The target was a DNA-binding transcriptional regulator of the HxlR family from Devosia. Its site spanned several helices and nearby loops, mixing hydrophobic side chains with polar and charged ones.

Target sequence: MSKHIFKDRAAHVPEFCRPTVDVMAQFGGKWFLFVLGALQHGPRRFSELEESIEGISQRMLTLTLRSLERDGYVSRHVTPSIPPRVDYALTERGHSAMQPLTALHEWASQHTEGIVESRRRFDEGGV

Starting minibinder, 65 residues: MLSKRELVRAAAGIHWIYAVRNGDPEAAKRYIRAFNEVFPGDDDDDDDDDEDLLEKYLRKLRKNQ

Predicted starting complex, target first:
Amino acid sequence: MSKHIFKDRAAHVPEFCRPTVDVMAQFGGKWFLFVLGALQHGPRRFSELEESIEGISQRMLTLTLRSLERDGYVSRHVTPSIPPRVDYALTERGHSAMQPLTALHEWASQHTEGIVESRRRFDEGGV
Amino acid sequence: MLSKRELVRAAAGIHWIYAVRNGDPEAAKRYIRAFNEVFPGDDDDDDDDDEDLLEKYLRKLRKNQ
């Protein structure tokens, strides 16, 4: 087996790539993508988000919404009615993230069968 | 960098986003229920020792259909 395969790959991430990696790592946050997805068809109240995202607690929804707001994916809008109405919505940045996320899924779906077959051929033909 | 746990969580979230975008509530229920079974509790712990998370997630998807 070749010893040079995959050596040192993870250990040498350049520092100039770190901010992009930090942004991408947010997509691995437990509830991040679920909250984004729940907002993709328009503004929602807190209770509507909690109901649509099965298993999320109020605490985790609050923390996730704060994180999304901090990074500019979500905005919080207060309508001064009685009682006050609070809605959460995707910003332009939040909406723009939906396209690459779904595009990656579509690409993967198109290529999964071929990739699995390629792995099978490689594993049968070598090591 | 992303752990395998974070990658499986992201995959489940992408499944959710796609199902909600396409107006498929039954698929959305399947994905989030499988997700909740693999990642139980309010907050995910920092234990990265479960190397079969993808297979566990896929197994739960099959069970919940």

All structures and outcomes were computed, and none was measured in an experiment.

## Variant 1

The predicted consequence of A12Y with V20Q was weakened binding. In binder helix 1, position 12 only grazed target Phe34 before and after. Gln20 lost the backbone hydrogen bond that Val20 made to target His41, and binder Trp16 and Ile17 also lost hydrogen bonds. New ones from binder Tyr18 and Arg21 apparently did not compensate, so the starting design remained the current lead.

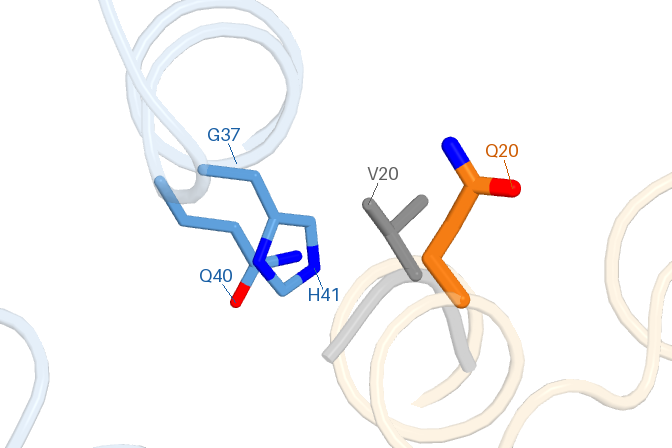
V20Q near target Gly37, Gln40 and His41, with the old side chain gray, the new one orange and target residues blue. Dashes in these pictures mark polar contacts in a single prediction; a bond that most other predictions lack is treated as absent in the text.

## Variant 2

Together, A10I and R21K raised this binder's predicted affinity, and both were carried forward. In helix 1, Ile10 packed against target Phe27, Gly28 and Leu33, which alanine had scarcely reached. Lys21 traded arginine's hydrogen bond to target Thr102 for a salt bridge with target Glu106. Either the fuller packing or the charge pairing could have helped.

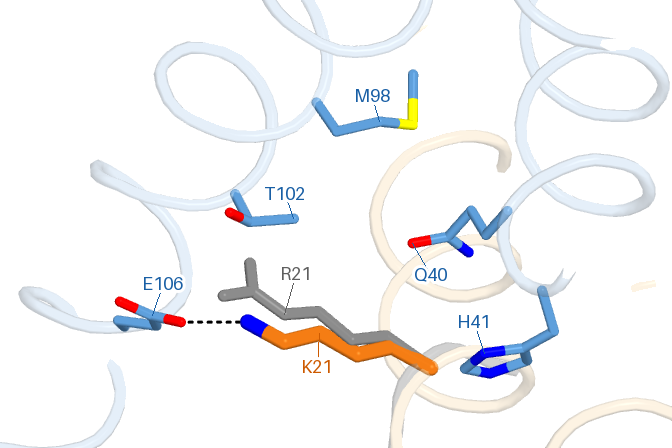
R21K near target Thr102 and Glu106.

## Variant 3

The I17E, Y18W variant was dropped, as it was predicted to bind far worse. Ile17, in binder helix 1, had rested on target Leu33 and Met98. Glutamate lost Leu33 and put a charge beside a hydrophobic surface, probably at a cost. Binder Trp18 made no lasting contact, whereas tyrosine had lain against target His105 and Glu106.

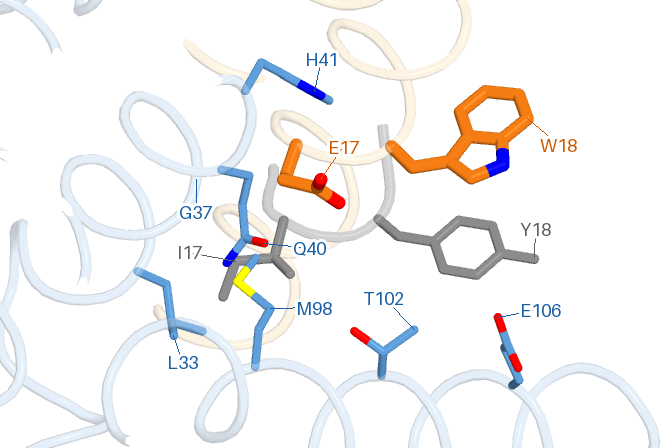
I17E and Y18W near target Leu33, Met98 and Glu106.

## Variant 4

Combining G13A, Y18N and K21L weakened modelled binding. Binder Ala13 added packing against target Leu33 and Phe34, but the short Asn18 lost tyrosine's contacts, and Leu21 exchanged the salt bridge for packing against target Gln40 and His41. Backbone hydrogen bonds to that pair also disappeared. The current lead stood.

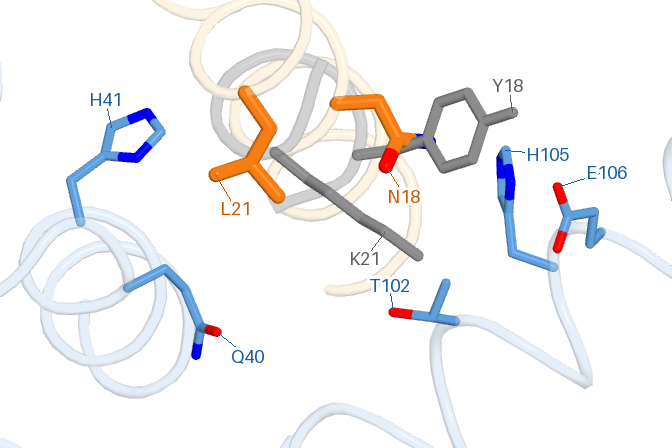
K21L and Y18N near target Gln40, His41, His105 and Glu106.

## Variant 5

L2M, I17L and F39Y lowered predicted affinity sharply. In the binder's loops, Met2 lost leucine's contact with target Ala25, while Tyr39 added packing against target Lys30. Leu17 kept isoleucine's partners, and binder Trp16 traded a hydrogen bond for more packing. These modest shifts did not explain so large a drop.

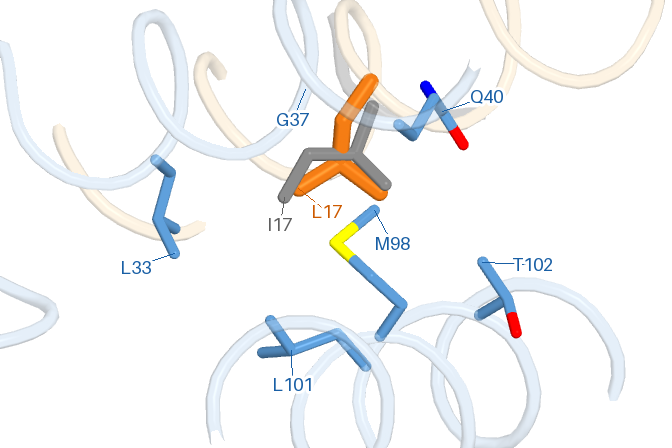
I17L near target Leu33, Gln40 and Met98.

## Variant 6

The R9F, Y18Q, K21A variant brought no clear gain or loss in predicted binding and was not adopted. Binder Phe9 still lay against target Lys30 but lacked arginine's hydrogen bond to the target Gly28 backbone. Gln18 contacted target Thr102 in place of His105 and Glu106, and Ala21 gave up the salt bridge. The lost interactions seemed dispensable, at least in this combination.

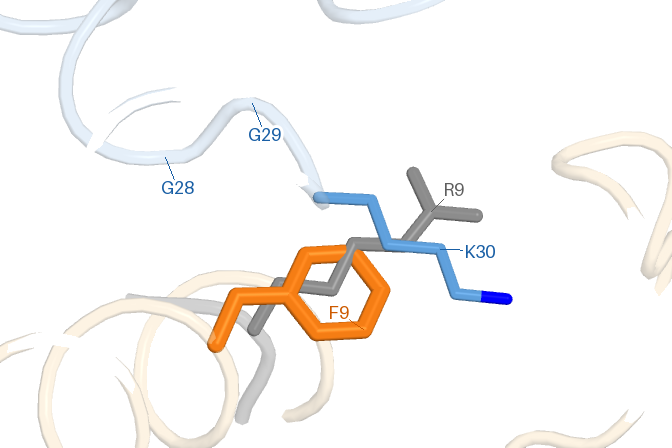
R9F near target Gly28, Gly29 and Lys30.

## Variant 7

The computed consequence of E6D, I17F and F39L was weaker binding. The shorter Asp6, in binder helix 1, hardly reached target Gly28. The bulky Phe17 gained target Gly37 and Thr102 but lost Leu33, perhaps a poorer fit. Leu39 preserved the backbone hydrogen bond to target Lys30, which required no particular side chain.

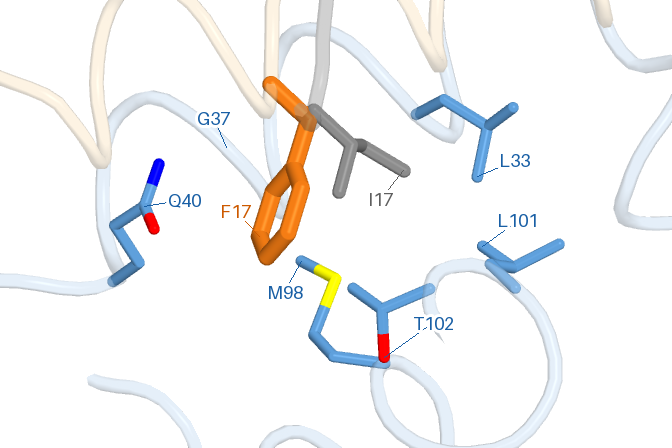
I17F near target Leu33, Gly37, Met98 and Thr102.

## Variant 8

Y18Q with K21Y lowered the binder's expected affinity. Gln18 only brushed the target helix that tyrosine had packed against, and Tyr21 leaned on target Gln40 without lysine's salt bridge. Since Y18Q had also appeared in the neutral variant 6, its effect may have depended on the accompanying substitutions.

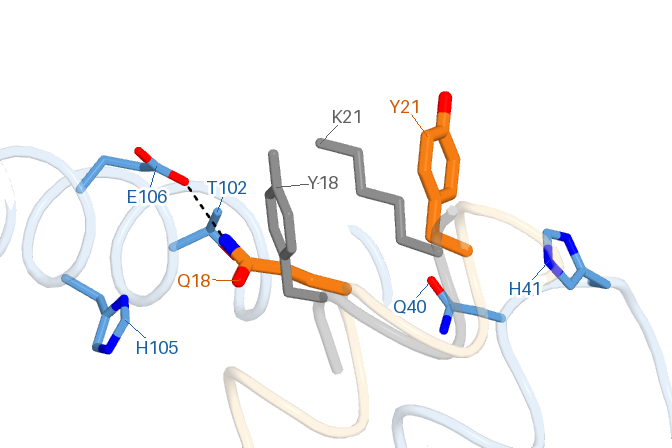
Y18Q and K21Y near target Gln40, His105 and Glu106.

## Variant 9

The R9Q, I10M, A11L variant was a keeper, predicted to bind better, and became the current lead. Gln9 retained arginine's contacts while removing a positive charge beside target Lys30, a possible benefit, although binder Arg5 now approached that lysine. Met10 packed against target Phe27 and Leu33, losing isoleucine's contact with Gly28, and position 11 stayed off the interface. No single substitution could be credited.

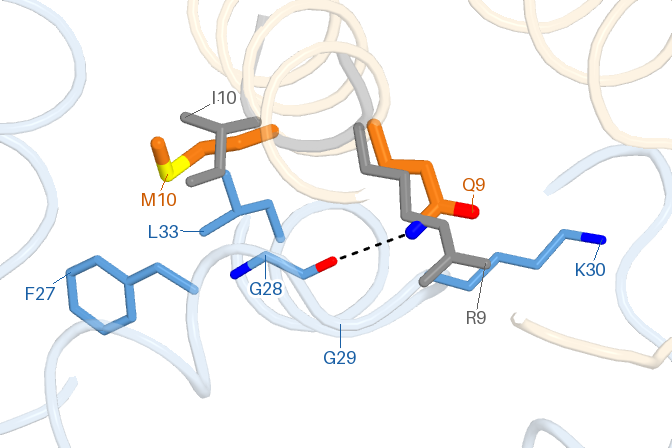
I10M and R9Q near target Phe27, Gly28, Lys30 and Leu33.

## Variant 10

E6R, Y18W and F39M resulted in weakened predicted binding. Binder Arg6 and Met39 kept their predecessors' contacts, and Trp18 even formed hydrogen bonds to target His105 and Glu106. However, it no longer packed against Glu106, and binder Met10 lost target Leu33. The contacts offered no clear cause.

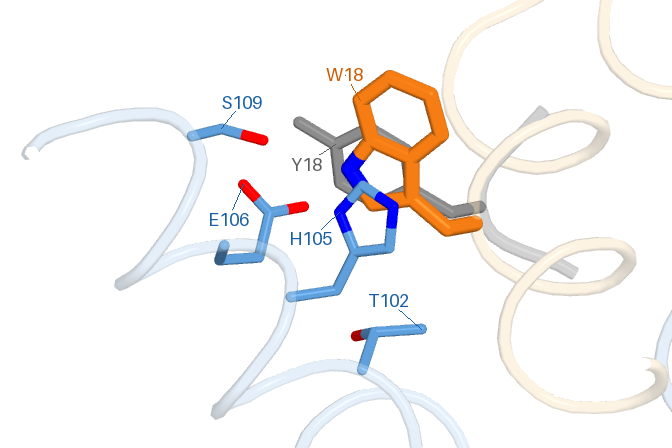
Y18W near target Thr102, His105 and Glu106.

## Variant 11

E6Q, H15Q and E51P raised computed affinity and entered the current lead. Gln6 still packed against target Gly28, Gln15 still skimmed target His105, and loop position 51 had no steady partner. Binder Ile17 gained target Gly37, while binder Met10 and Trp16 lost contacts, leaving the improvement unexplained.

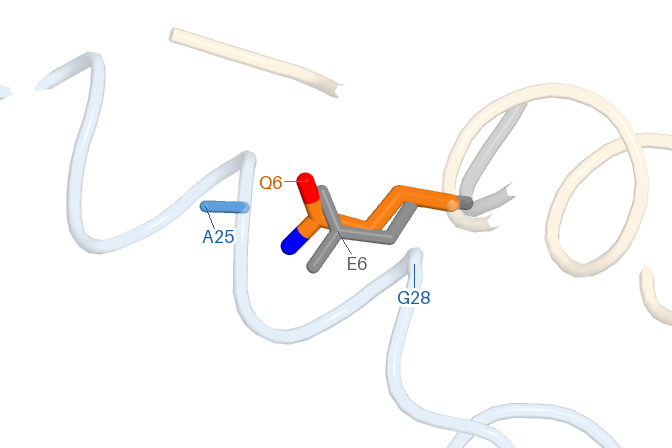
E6Q near target Ala25 and Gly28.

## Variant 12

The L2D, K21D variant was modelled to bind worse and was dropped. Binder position 21 was by now only loosely in touch with the target, as lysine or aspartate. Asp2 lost leucine's packing against target Ala25, plausibly because a short, charged side chain suited that nonpolar spot poorly.

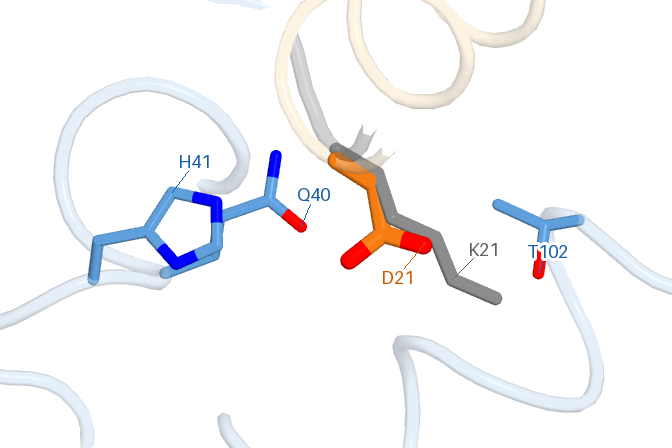
K21D near target Gln40, His41 and Thr102.

## Variant 13

The consequence of M10N with I17L was weaker predicted binding. The smaller, polar Asn10 contacted target Leu33 instead of Phe27 and Gly28, and neighbouring binder Gln9 lost its hydrogen bond. Leu17 kept target Leu33 but swapped Gly37 for Met98. Either substitution could have been responsible.

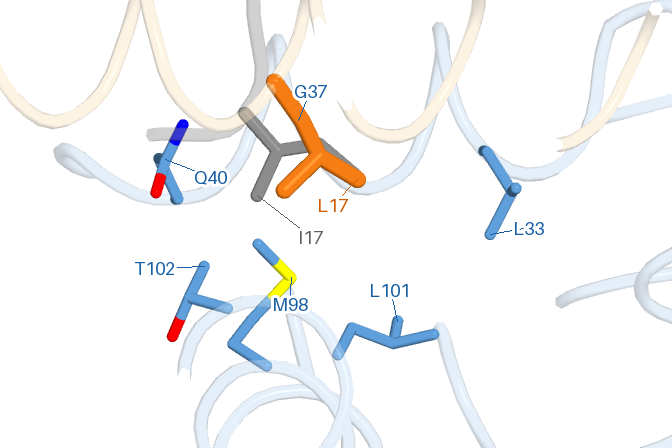
I17L near target Leu33, Gly37 and Met98.

## Variant 14

G13V and D44Q greatly lowered modelled affinity. Val13 pressed against target Leu33 and Phe34, where glycine had made little contact, and contacts shifted along binder helix 1, suggesting crowding. In the loop, Gln44 lost aspartate's packing against target Lys30 and its hydrogen bond to that residue's backbone.

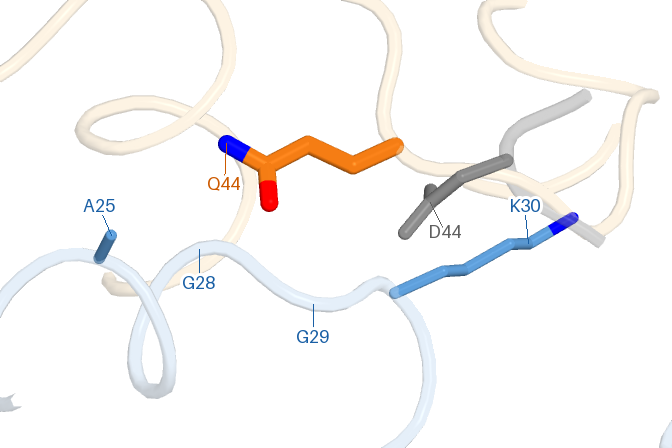
D44Q near target Gly28, Gly29 and Lys30.

## Variant 15

The D46V variant was predicted to bind better and was kept as the current lead. Neither residue at this loop position held a steady target contact, so the effect was probably indirect. Removing a charge from a run of aspartates may have let the loop resettle: binder Asp44 gained a salt bridge with target Lys30, while binder Asp43 left target Met60. Ile32, in binder helix 2, also gained packing against target Trp31.

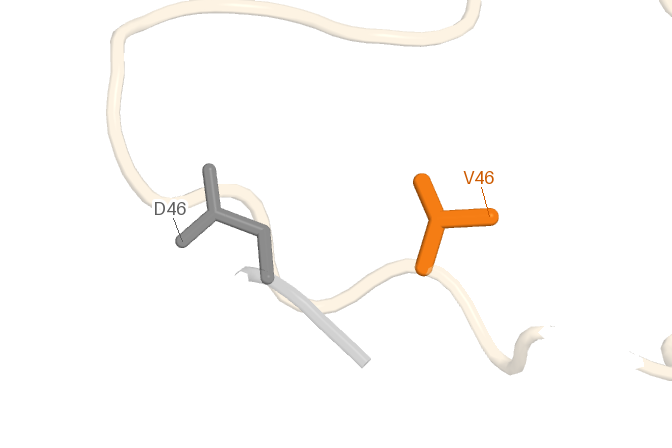
D46V, with the old binder laid onto the new pose and no target residue close enough to draw.

## Variant 16

M10Q alone weakened computed binding. Gln10 kept methionine's contacts with target Phe27 and Gly28 and added a hydrogen bond to the target Met24 backbone, while binder Ile32 lost target Trp31. With side chains of similar length, the result suggested that this patch preferred a hydrophobic partner.

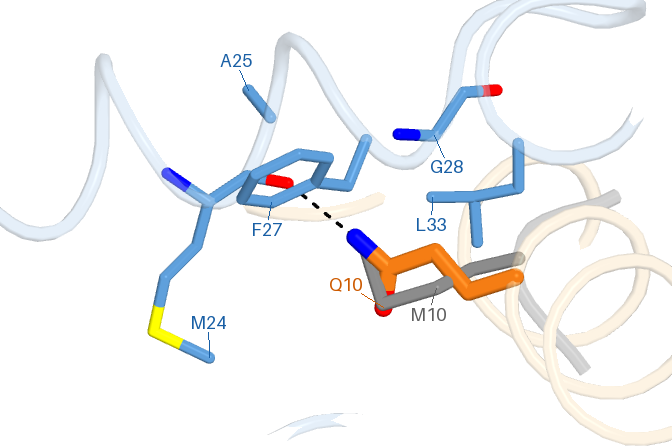
M10Q near target Met24, Phe27 and Gly28.

## Variant 17

G13D, I17Y and K21N lowered predicted affinity steeply. The binder could not be placed reliably, so its new contacts were unknown. Binder Gly13 had sat close to target Leu33 and Phe34, and Ile17 against target Leu33, Gly37 and Thr102, whereas Lys21 had been peripheral. Added charge and bulk at the first two positions may have kept helix 1 from seating.

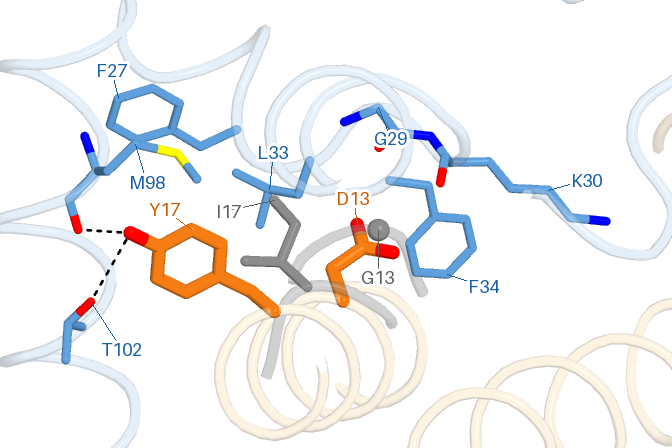
I17Y and G13D with target Leu33, Phe34, Met98 and Thr102.

## The resulting design

Variant 15 was the best overall, with far better predicted binding than the start and a confidently modelled interface. It carried E6Q, R9Q, A10M, A11L, H15Q, R21K, D46V and E51P.

Final sequence: MLSKRQLVQMLAGIQWIYAVKNGDPEAAKRYIRAFNEVFPGDDDDVDDDDPDLLEKYLRKLRKNQ

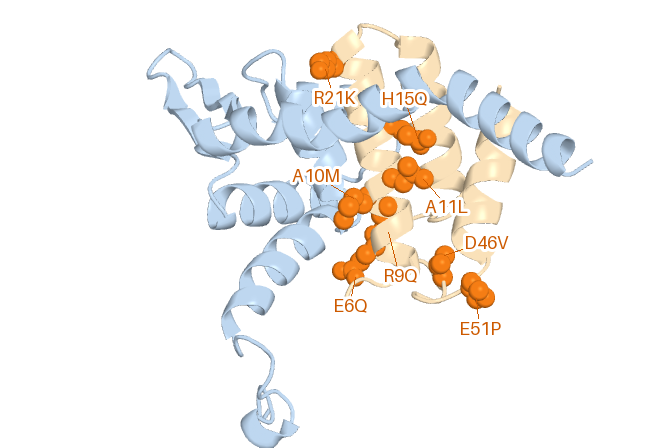
The final complex, with the target pale blue, the binder pale orange and side chains that differ from the start as orange spheres.

In binder helix 1, the predictions favored a hydrophobic residue such as Met10 against target Phe27, tiny Gly13 beside target Leu33 and Phe34, and Ile17 against target Leu33 and Gly37. Evidence at positions 13 and 17 came only from combined substitutions. Binder Tyr18 covered target Thr102, His105 and Glu106, although positions 9, 18 and 21 tolerated one joint replacement.

In the binder's loops, the favored design placed nonpolar Leu2 on target Ala25, acidic Asp44 by target Lys30, and valine rather than aspartate at position 46. Binder Ile14, Trp16, Ile32 and Phe35 supplied further hydrophobic packing, and binder Arg33 and Asp42 paired with target Glu54 and Arg59, respectively, but none of these six was varied.

The predictions argued against polar residues at binder position 10, anything larger than glycine at 13, and charged or aromatic residues, or even leucine, at 17. They generally favored preserving the hydrophobic fit over adding hydrogen bonds.